Side-chain substitutions in a minibinder against a bacterial TRX domain protein

The target was a bacterial spermatogenesis-associated protein 20-like TRX domain-containing protein.

Target sequence: MRKFFIFLLMGILVNLMGSEIKWAKDYNEGIKSAQASSKPVLFVSSRHSCKYCVVLDETTFKDKRVIEELNKSFVSIISYSDENDYMPRELWQPGTPAIWFLYSKGEPMFQPLMGAIDPENFLKALAIVKEEFTKGKK

Starting binder sequence: GYSVRRYQDGDEKLLQIVYLDPDGDNPIAGYVNFNFYYPADEELSEEQQRQAEIVLRIVRAFQ

Predicted complex (target, then binder):
Amino acid sequence: MRKFFIFLLMGILVNLMGSEIKWAKDYNEGIKSAQASSKPVLFVSSRHSCKYCVVLDETTFKDKRVIEELNKSFVSIISYSDENDYMPRELWQPGTPAIWFLYSKGEPMFQPLMGAIDPENFLKALAIVKEEFTKGKK
Amino acid sequence: GYSVRRYQDGDEKLLQIVYLDPDGDNPIAGYVNFNFYYPADEELSEEQQRQAEIVLRIVRAFQ
């Protein structure tokens, strides 16, 4: 009985640890990680004082399906301009949130999605980006 | 839904792919707008065509 209870606690702890997006430490570490793992990059340009940035952080980026997919198949980077986080000039865009998808080296796959996109549409975008990333990296 | 719009202003063309939330009052879903500018006497570049295909797939998938 004691060993069975310990295994249940360990299972619960593992689930809790996997319940948030694994944001890269910074842009340079994120790109290095993406290149090493041959993964596409999510780059989010954000501000803590931005209403729709807060909505995105509190809804879509808290959705378990989104978190699982991002942690599995992407390297995720967020840059808060109101914290003076680094942003490459090529990714600068007026307005936040700006949601960029990049190749592993940091080149944009396409123009950014602007605004707080709901979890269902974001999951659809992730699936398409994964497929297109594979095509572009032959 | 989405729309594909084409404009020309002098020597410049614009291919615009726009998604707008049908409800129109949801600031979360807002709209997503992709603009491809190119010379009026040319076609879209290979890179622009590749990006346009990706963004069309995405906006067609949106609810």
């Amino acid at each position: 009985m004691r060993k069975f209870f310990i295994f249940l606690l360990m299972g619960i702890l593992v689930n809790l640890m996997g319940s948030e997006i694994k944001w890269a430490k910074d842009y340079n570490e994120g790109i290095k990680s993406a290149q090493a793992s041959s993964k596409p990059v999510l780059f989010v340009s954000s501000r803590h004082s931005c209403k729709y940035c807060v909505v995105l952080d509190e809804t879509t980026f808290k959705d378990k399906r989104v978190i699982e997919e991002l942690n599995k198949s992407f390297v995720s980077i967020i840059s808060y301009s109101d914290e003076n986080d680094y942003m490459p000039r090529e990714l600068w865009q007026p307005g936040t949130p700006a949601i960029w998808f990049l190749y592993s080296k940091g080149e944009p796959m396409f123009q950014p999605l602007m605004g707080a996109i709901d979890p269902e549409n974001f999951l659809k975008a992730l699936a398409i980006v994964k497929e297109e990333f594979t095509k572009g990296k032959k | 839904g989405y729309s594909v719009r084409r404009y020309q202003d002098g020597d410049e063309k614009l291919l615009q792919i726009v998604y707008l939330d049908p409800d129109g009052d949801n600031p979360i879903a807002g709209y997503v707008n992709f603009n491809f500018y190119y010379p009026a006497d040319e076609e879209l570049s290979e890179e622009q065509q590749r990006q346009a295909e990706i963004v069309l797939r995405i906006v067609r998938a949106f609810q």

All structures and outcomes here were computed, and none was confirmed by experiment.

1. R57I, in the binder's helix, ranked far worse than the starting design, which remained the parent. The arginine had rested against target I128 and formed salt bridges with E131 and E132, although it also lay near the positive K135. With isoleucine, the binder could not be placed reliably, leaving no new contacts to compare.

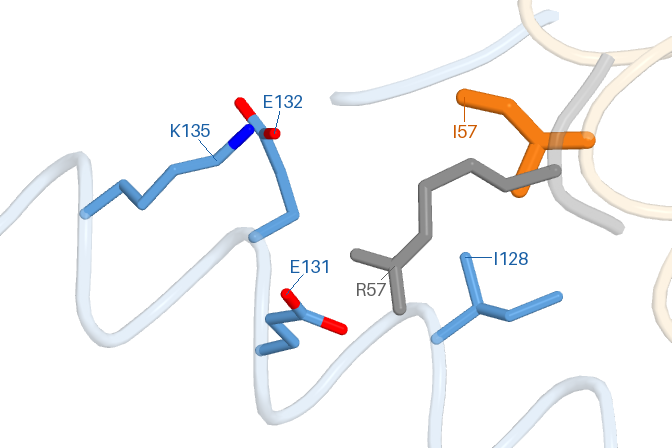
R57I beside target I128, E131, E132 and K135, with the old side chain gray, the new one orange and target residues blue. Throughout, dashed lines are the polar contacts of just the one model drawn; the text follows the consensus of the predictions, so the two can differ.

2. R57P scored above the parent and was carried forward. Proline only grazed target I128 and gave up the salt bridges, so their loss alone cannot explain the isoleucine result. On the binder's third strand, N33 gained a backbone hydrogen bond with target M114, and F34 shifted from target Q111 onto F110 and P112. Proline often distorts helices, and here it may have let the strand settle more closely against the target loop.

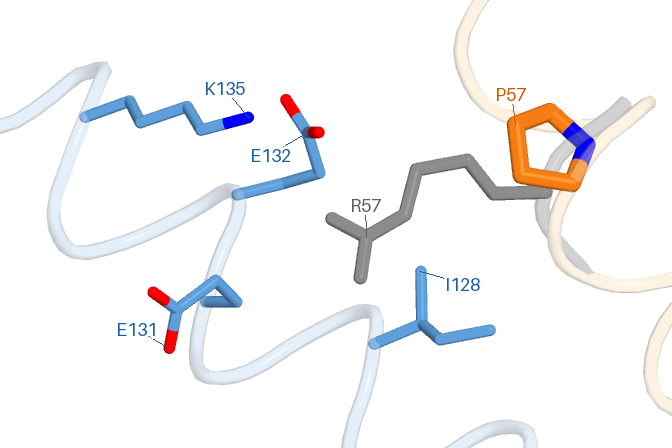
R57P with target I128, E131, E132 and K135.

3. Q51W, also in the helix, came out far behind in the prediction. The glutamine had lain against target M109 and F110 while hydrogen bonding to the backbone of Q111. The variant had no dependable binding arrangement, perhaps because the bulky indole could not fit so close to that loop.

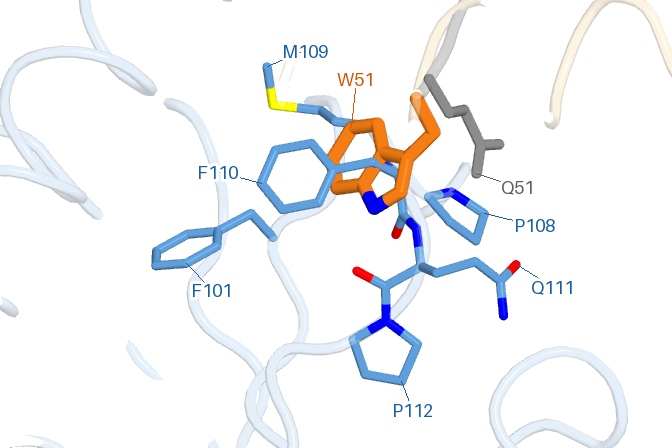
Q51W overlaid on the parent's pose, near target M109, F110 and Q111.

4. G24H, in a binder loop, ranked level with the parent and was not kept. Neither glycine nor histidine made a consistent target contact, which probably explains the indifference.

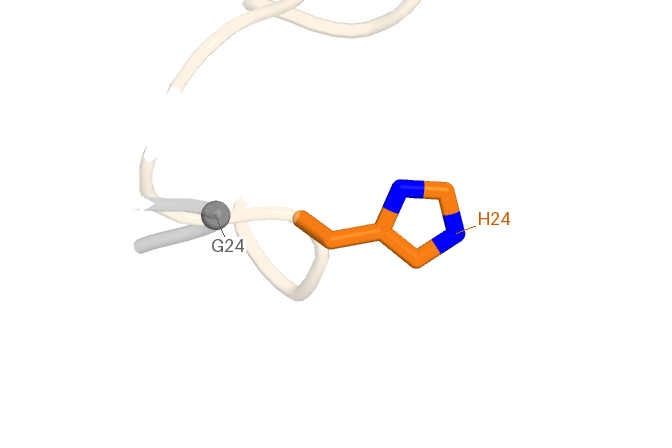
G24H, with no target residue close enough to be drawn.

5. N33E, on the third strand, left the ranking essentially unchanged, and the parent stayed. Glutamate preserved the backbone hydrogen bond with target M114 and added some packing against that residue, without evident benefit.

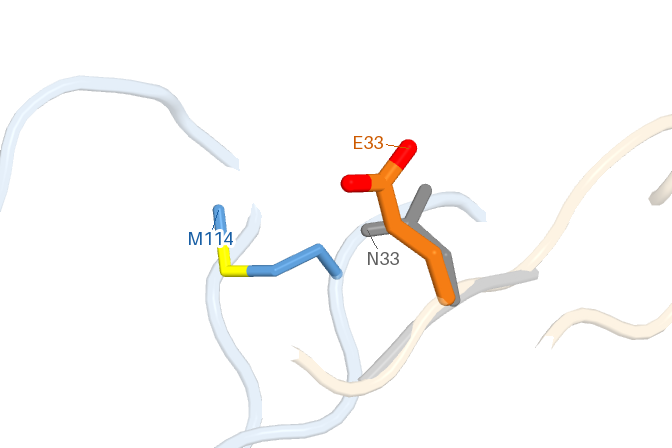
N33E next to target M114.

6. N33S also scored about the same as the parent and was set aside. The bond to target M114 survived again. Because it joined main-chain atoms, it could plausibly form equally well with asparagine, glutamate or serine.

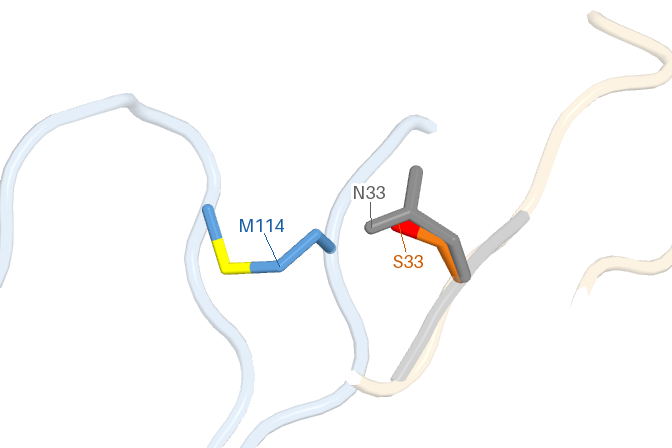
N33S next to target M114.

7. I28F, V32F and R50E together underperformed heavily in silico. In the parent, loop residue I28 had touched target V55, T59, D118 and P119, strand residue V32 had met target L113 and I117, and helix residue R50 had hydrogen bonded to target Y103. No trustworthy complex emerged for the variant. Crowding by two new rings or the charge reversal could have been responsible, but their effects were not separated.

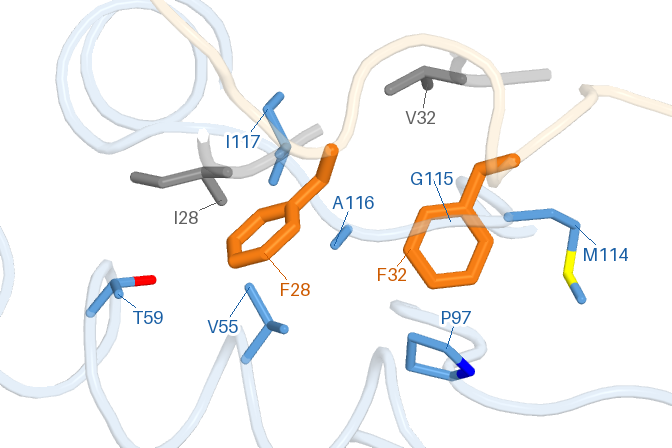
I28F and V32F overlaid on the parent's pose, near target V55, T59, M114, A116 and I117.

8. Y31V, Q51L and A61E scored far below the parent. Y31, on the third strand, had only brushed target M114, G115 and A116, while helix residue A61 had contacted target K124 through packing and a backbone hydrogen bond. Leucine could not supply the side-chain bond from Q51 to target Q111. The binder's placement became uncertain, however, and no single substitution could be blamed.

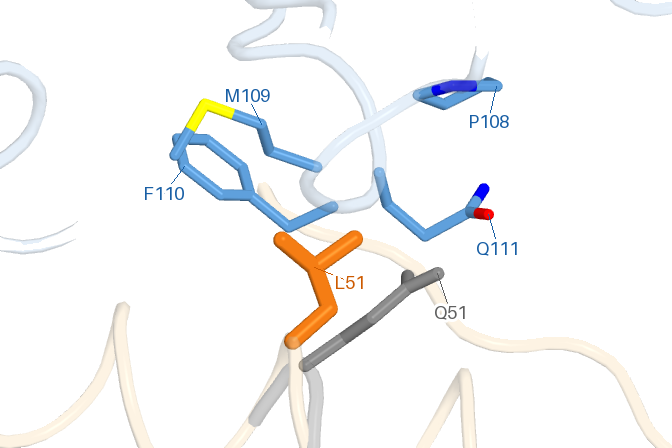
Q51L overlaid on the parent's pose, with target P108, M109, F110 and Q111.

9. F62R, just past the helix, ranked far worse. The phenyl ring had covered target I117, N121 and A125, whereas the arginine variant found no convincing position on the target. A charged group was probably a poor match for this largely nonpolar patch, where it would have to shed water without an acidic partner.

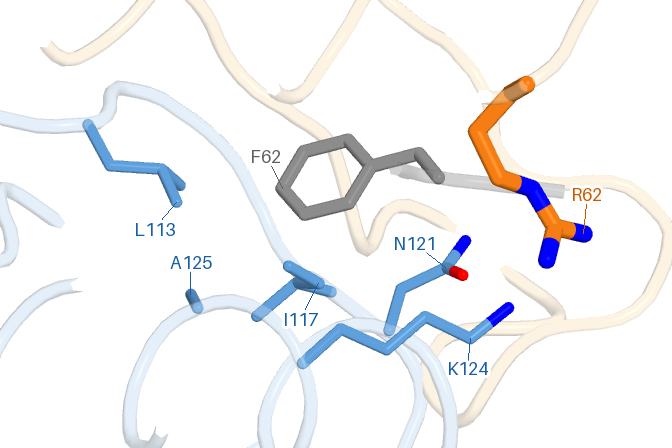
F62R overlaid on the parent's pose, among target L113, I117, N121, K124 and A125.

10. L20V, on the second strand, came out even with the parent and was not adopted. Neither side chain engaged the target steadily. Binder R50 picked up a hydrogen bond to the backbone of target M109, to no apparent advantage.

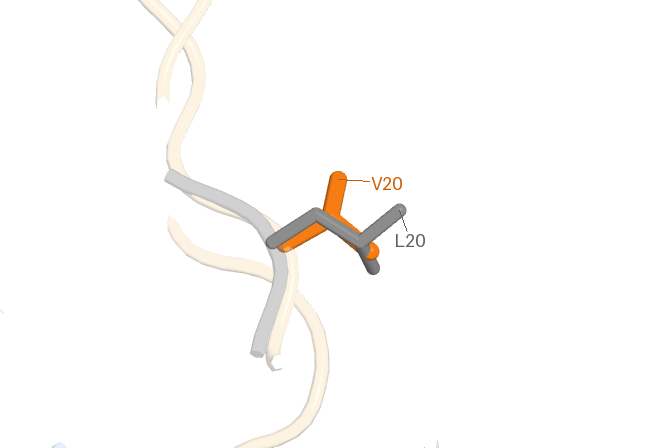
L20V, with no target residue near enough to be shown.

11. F36M, on the third strand, scored below the parent. Phenylalanine had leaned on target Q111, which methionine hardly reached. Binder I28 and V32 also lost some packing, despite new hydrogen bonds elsewhere. The flat ring may have helped position the strand in a way the flexible chain could not.

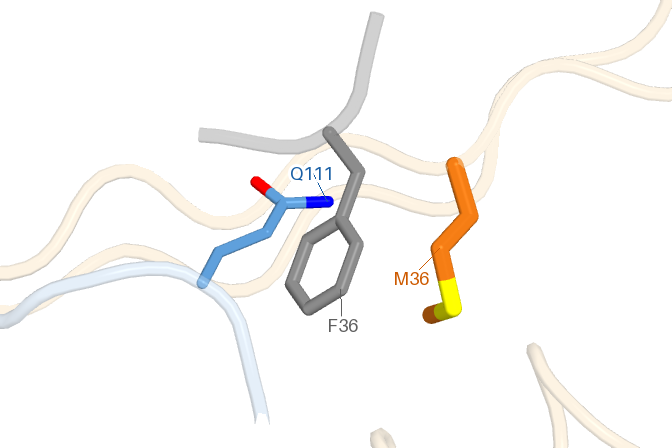
F36M beside target Q111.

12. F34Y, I54V and I58M came out behind in the prediction. On the strand, tyrosine hydrogen bonded to the backbone of target Q111 but lost the ring's contacts with F110 and L113. In the helix, V54 still met target F110 and E132, and M58 kept target F110, A125 and I128 while adding L113. The backbone bond with target M114 moved from binder N33 to Y31. Poorer nonpolar packing at position 34 was a plausible cause, though this design did not isolate it.

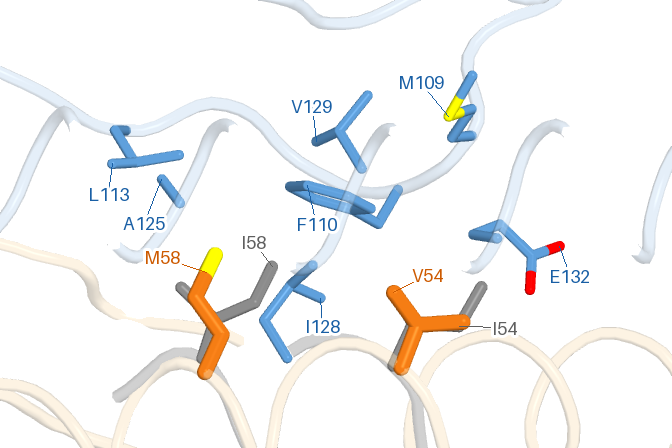
I58M and I54V with target F110, L113, A125, I128 and E132.

13. F34M alone underperformed the parent in silico. Methionine reached target F110 and Q111 but let go of P112 and L113, and binder V32 also lost target L113. Hydrophobicity alone seemed insufficient here: the phenyl ring's shape probably suited this stretch of target loop better.

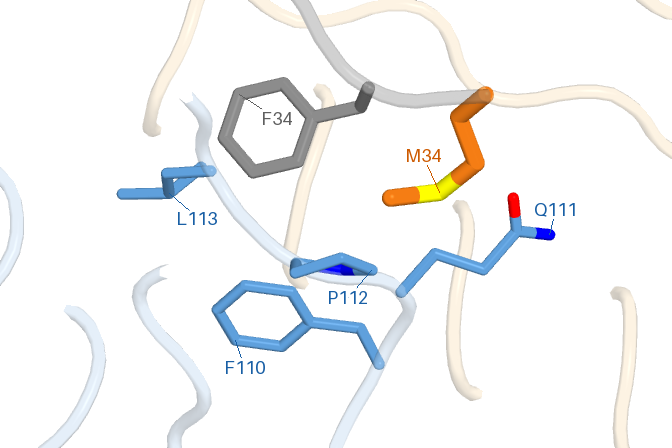
F34M with target F110, Q111, P112 and L113.

14. V55L, in the binder's helix, ranked worse. Both side chains sat against target F110, so the local contact did not explain the drop. Farther away, binder I28 lost target V55 and T59, and target L113 exchanged binder V32 for F62. The longer side chain may have nudged the whole binder into a less favorable fit.

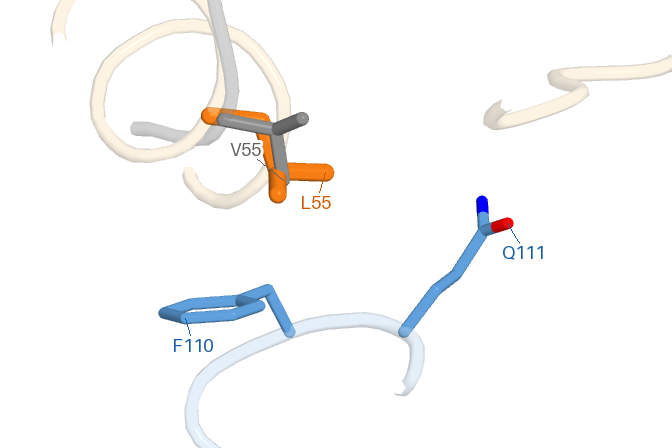
Binder V55L beside target F110 and Q111.

15. V32F, N33Y and F62L fell far behind the parent in the prediction. F32 retained target L113 and I117 and added N121, and Y33 kept the backbone bond with target M114. L62, however, left target I117, N121 and A125 and merely skimmed K124, while binder Q63 lost its backbone bond to target N121. Loosening of the binder's tail would fit the F62R result, although the strand substitutions may have contributed.

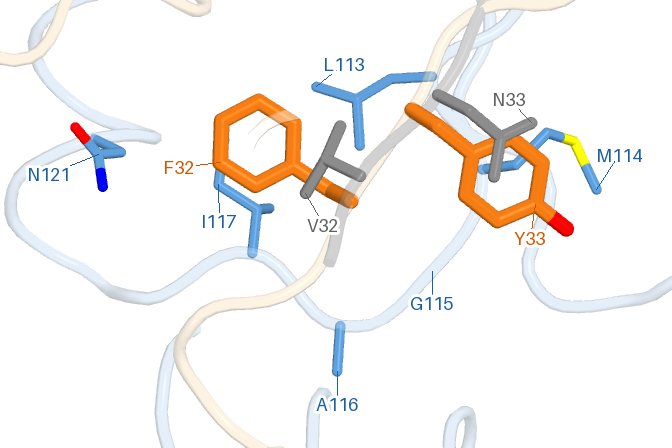
V32F and N33Y with target L113, M114, I117 and N121.

16. I28D, V32F and F62L scored below the parent. Aspartate abandoned the isoleucine's contacts, including target V55 and T59, and made only slight contact with Y52. F32 lay against target L113, M114 and I117, L62 kept only target N121, and the backbone bond from binder N33 disappeared. Reduced nonpolar contact at both the loop and the tail was a likely cost, but the share of each was unclear.

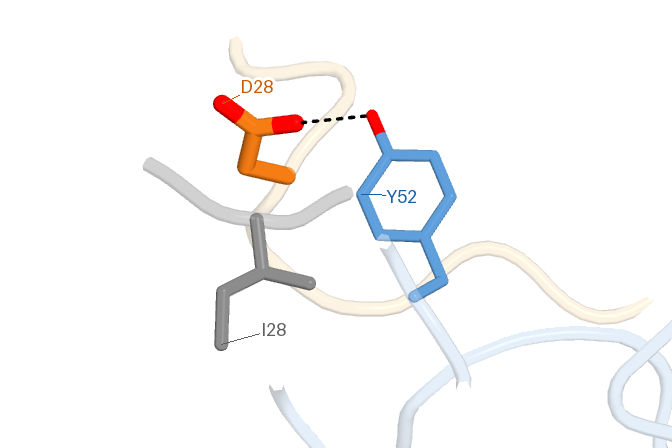
I28D near target Y52, with the parent overlaid on the variant's pose.

17. A29M, Q51L and Q63L ranked far worse than the parent. Loop residue A29 had touched target A116, Q51 had bonded to target Q111, and the backbone of terminal Q63 had bonded to target N121. The prediction gave no reliable complex. Both designs containing Q51L fared badly, which cast suspicion on it, but it was never tested alone.

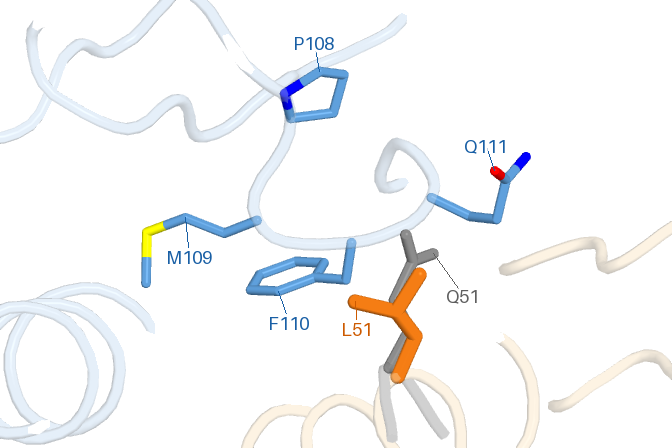
Q51L superimposed on the parent's pose, beside target P108, M109, F110 and Q111.

18. G24H, D25P and A29L outperformed the parent in silico, and all three were carried forward. Where alanine had reached only target A116, leucine spanned V55, T59, A116 and D118, and binder I28 moved onto target K51 and Y52. H24 now touched and hydrogen bonded to target D118. P25 made no steady contact but may have stiffened the loop. Since G24H alone had been neutral, any benefit from histidine probably depended on the accompanying substitutions.

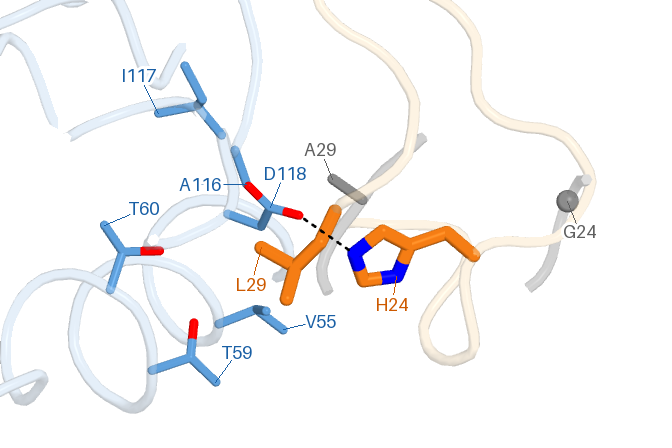
A29L and G24H with target V55, T59, A116 and D118.

19. L20E, Q51E and P57R scored on a par with the new parent and were not retained. E20 had no steady partner, and E51 stayed against target M109 and F110 but lost the bond to Q111. R57 recovered its packing on target I128 and its salt bridges with E131 and E132, along with the nearby like charge of K135. Gains and losses may have cancelled, but neither P57 nor the Q51 hydrogen bond appeared indispensable in this background.

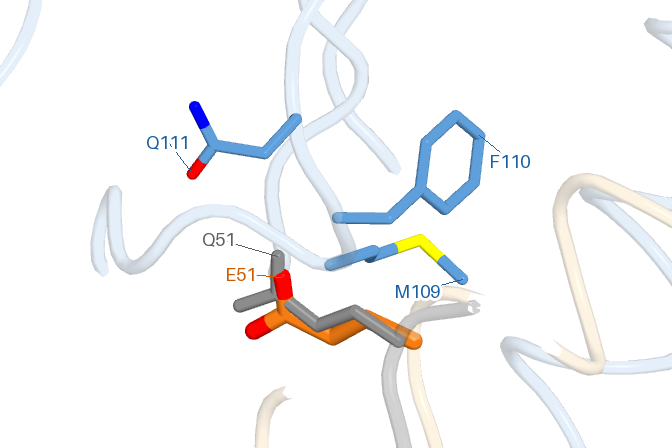
Q51E with target M109, F110 and Q111.

The best overall was design 18, which carried G24H, D25P, A29L and R57P and ranked far better than the start in the prediction.

Final binder sequence: GYSVRRYQDGDEKLLQIVYLDPDHPNPILGYVNFNFYYPADEELSEEQQRQAEIVLPIVRAFQ

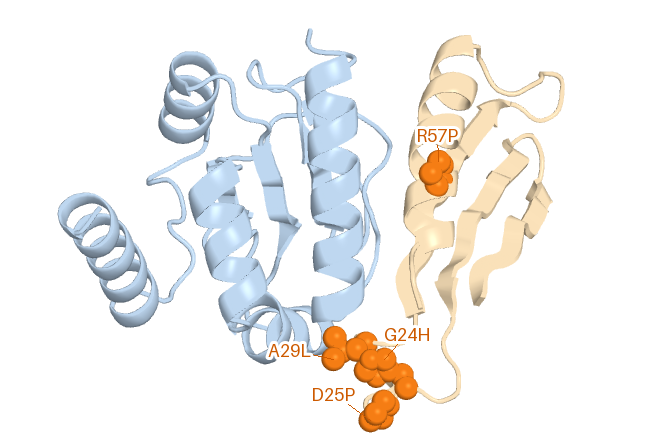
The final complex, with the target pale blue, the binder pale orange and side chains that differ from the start as orange spheres.

The predictions favored a binder that laid its third strand along the target loop from F110 to I117 and surrounded it with well-fitted nonpolar side chains. Phenylalanine was preferred at binder positions 34 and 36, and at 62 over target I117 and A125. Position 33 bonded through its backbone and tolerated different polar side chains. In the helix, Q51, I54, V55 and I58 gathered around target F110, with valine preferred to leucine at 55 and a glutamine-sized polar residue the safest choice at 51.

In the binder loop, the favored combination was I28 and L29 against the target helix around V55, with P25 nearby and H24 bonding to target D118. Position 57 accepted proline or arginine but not isoleucine. The predictions also argued against tryptophan at 51, arginine at 62 and methionine at 34 or 36. Q51L, V32F, F62L and replacements of I28 looked unfavorable too, though they were only seen in combinations.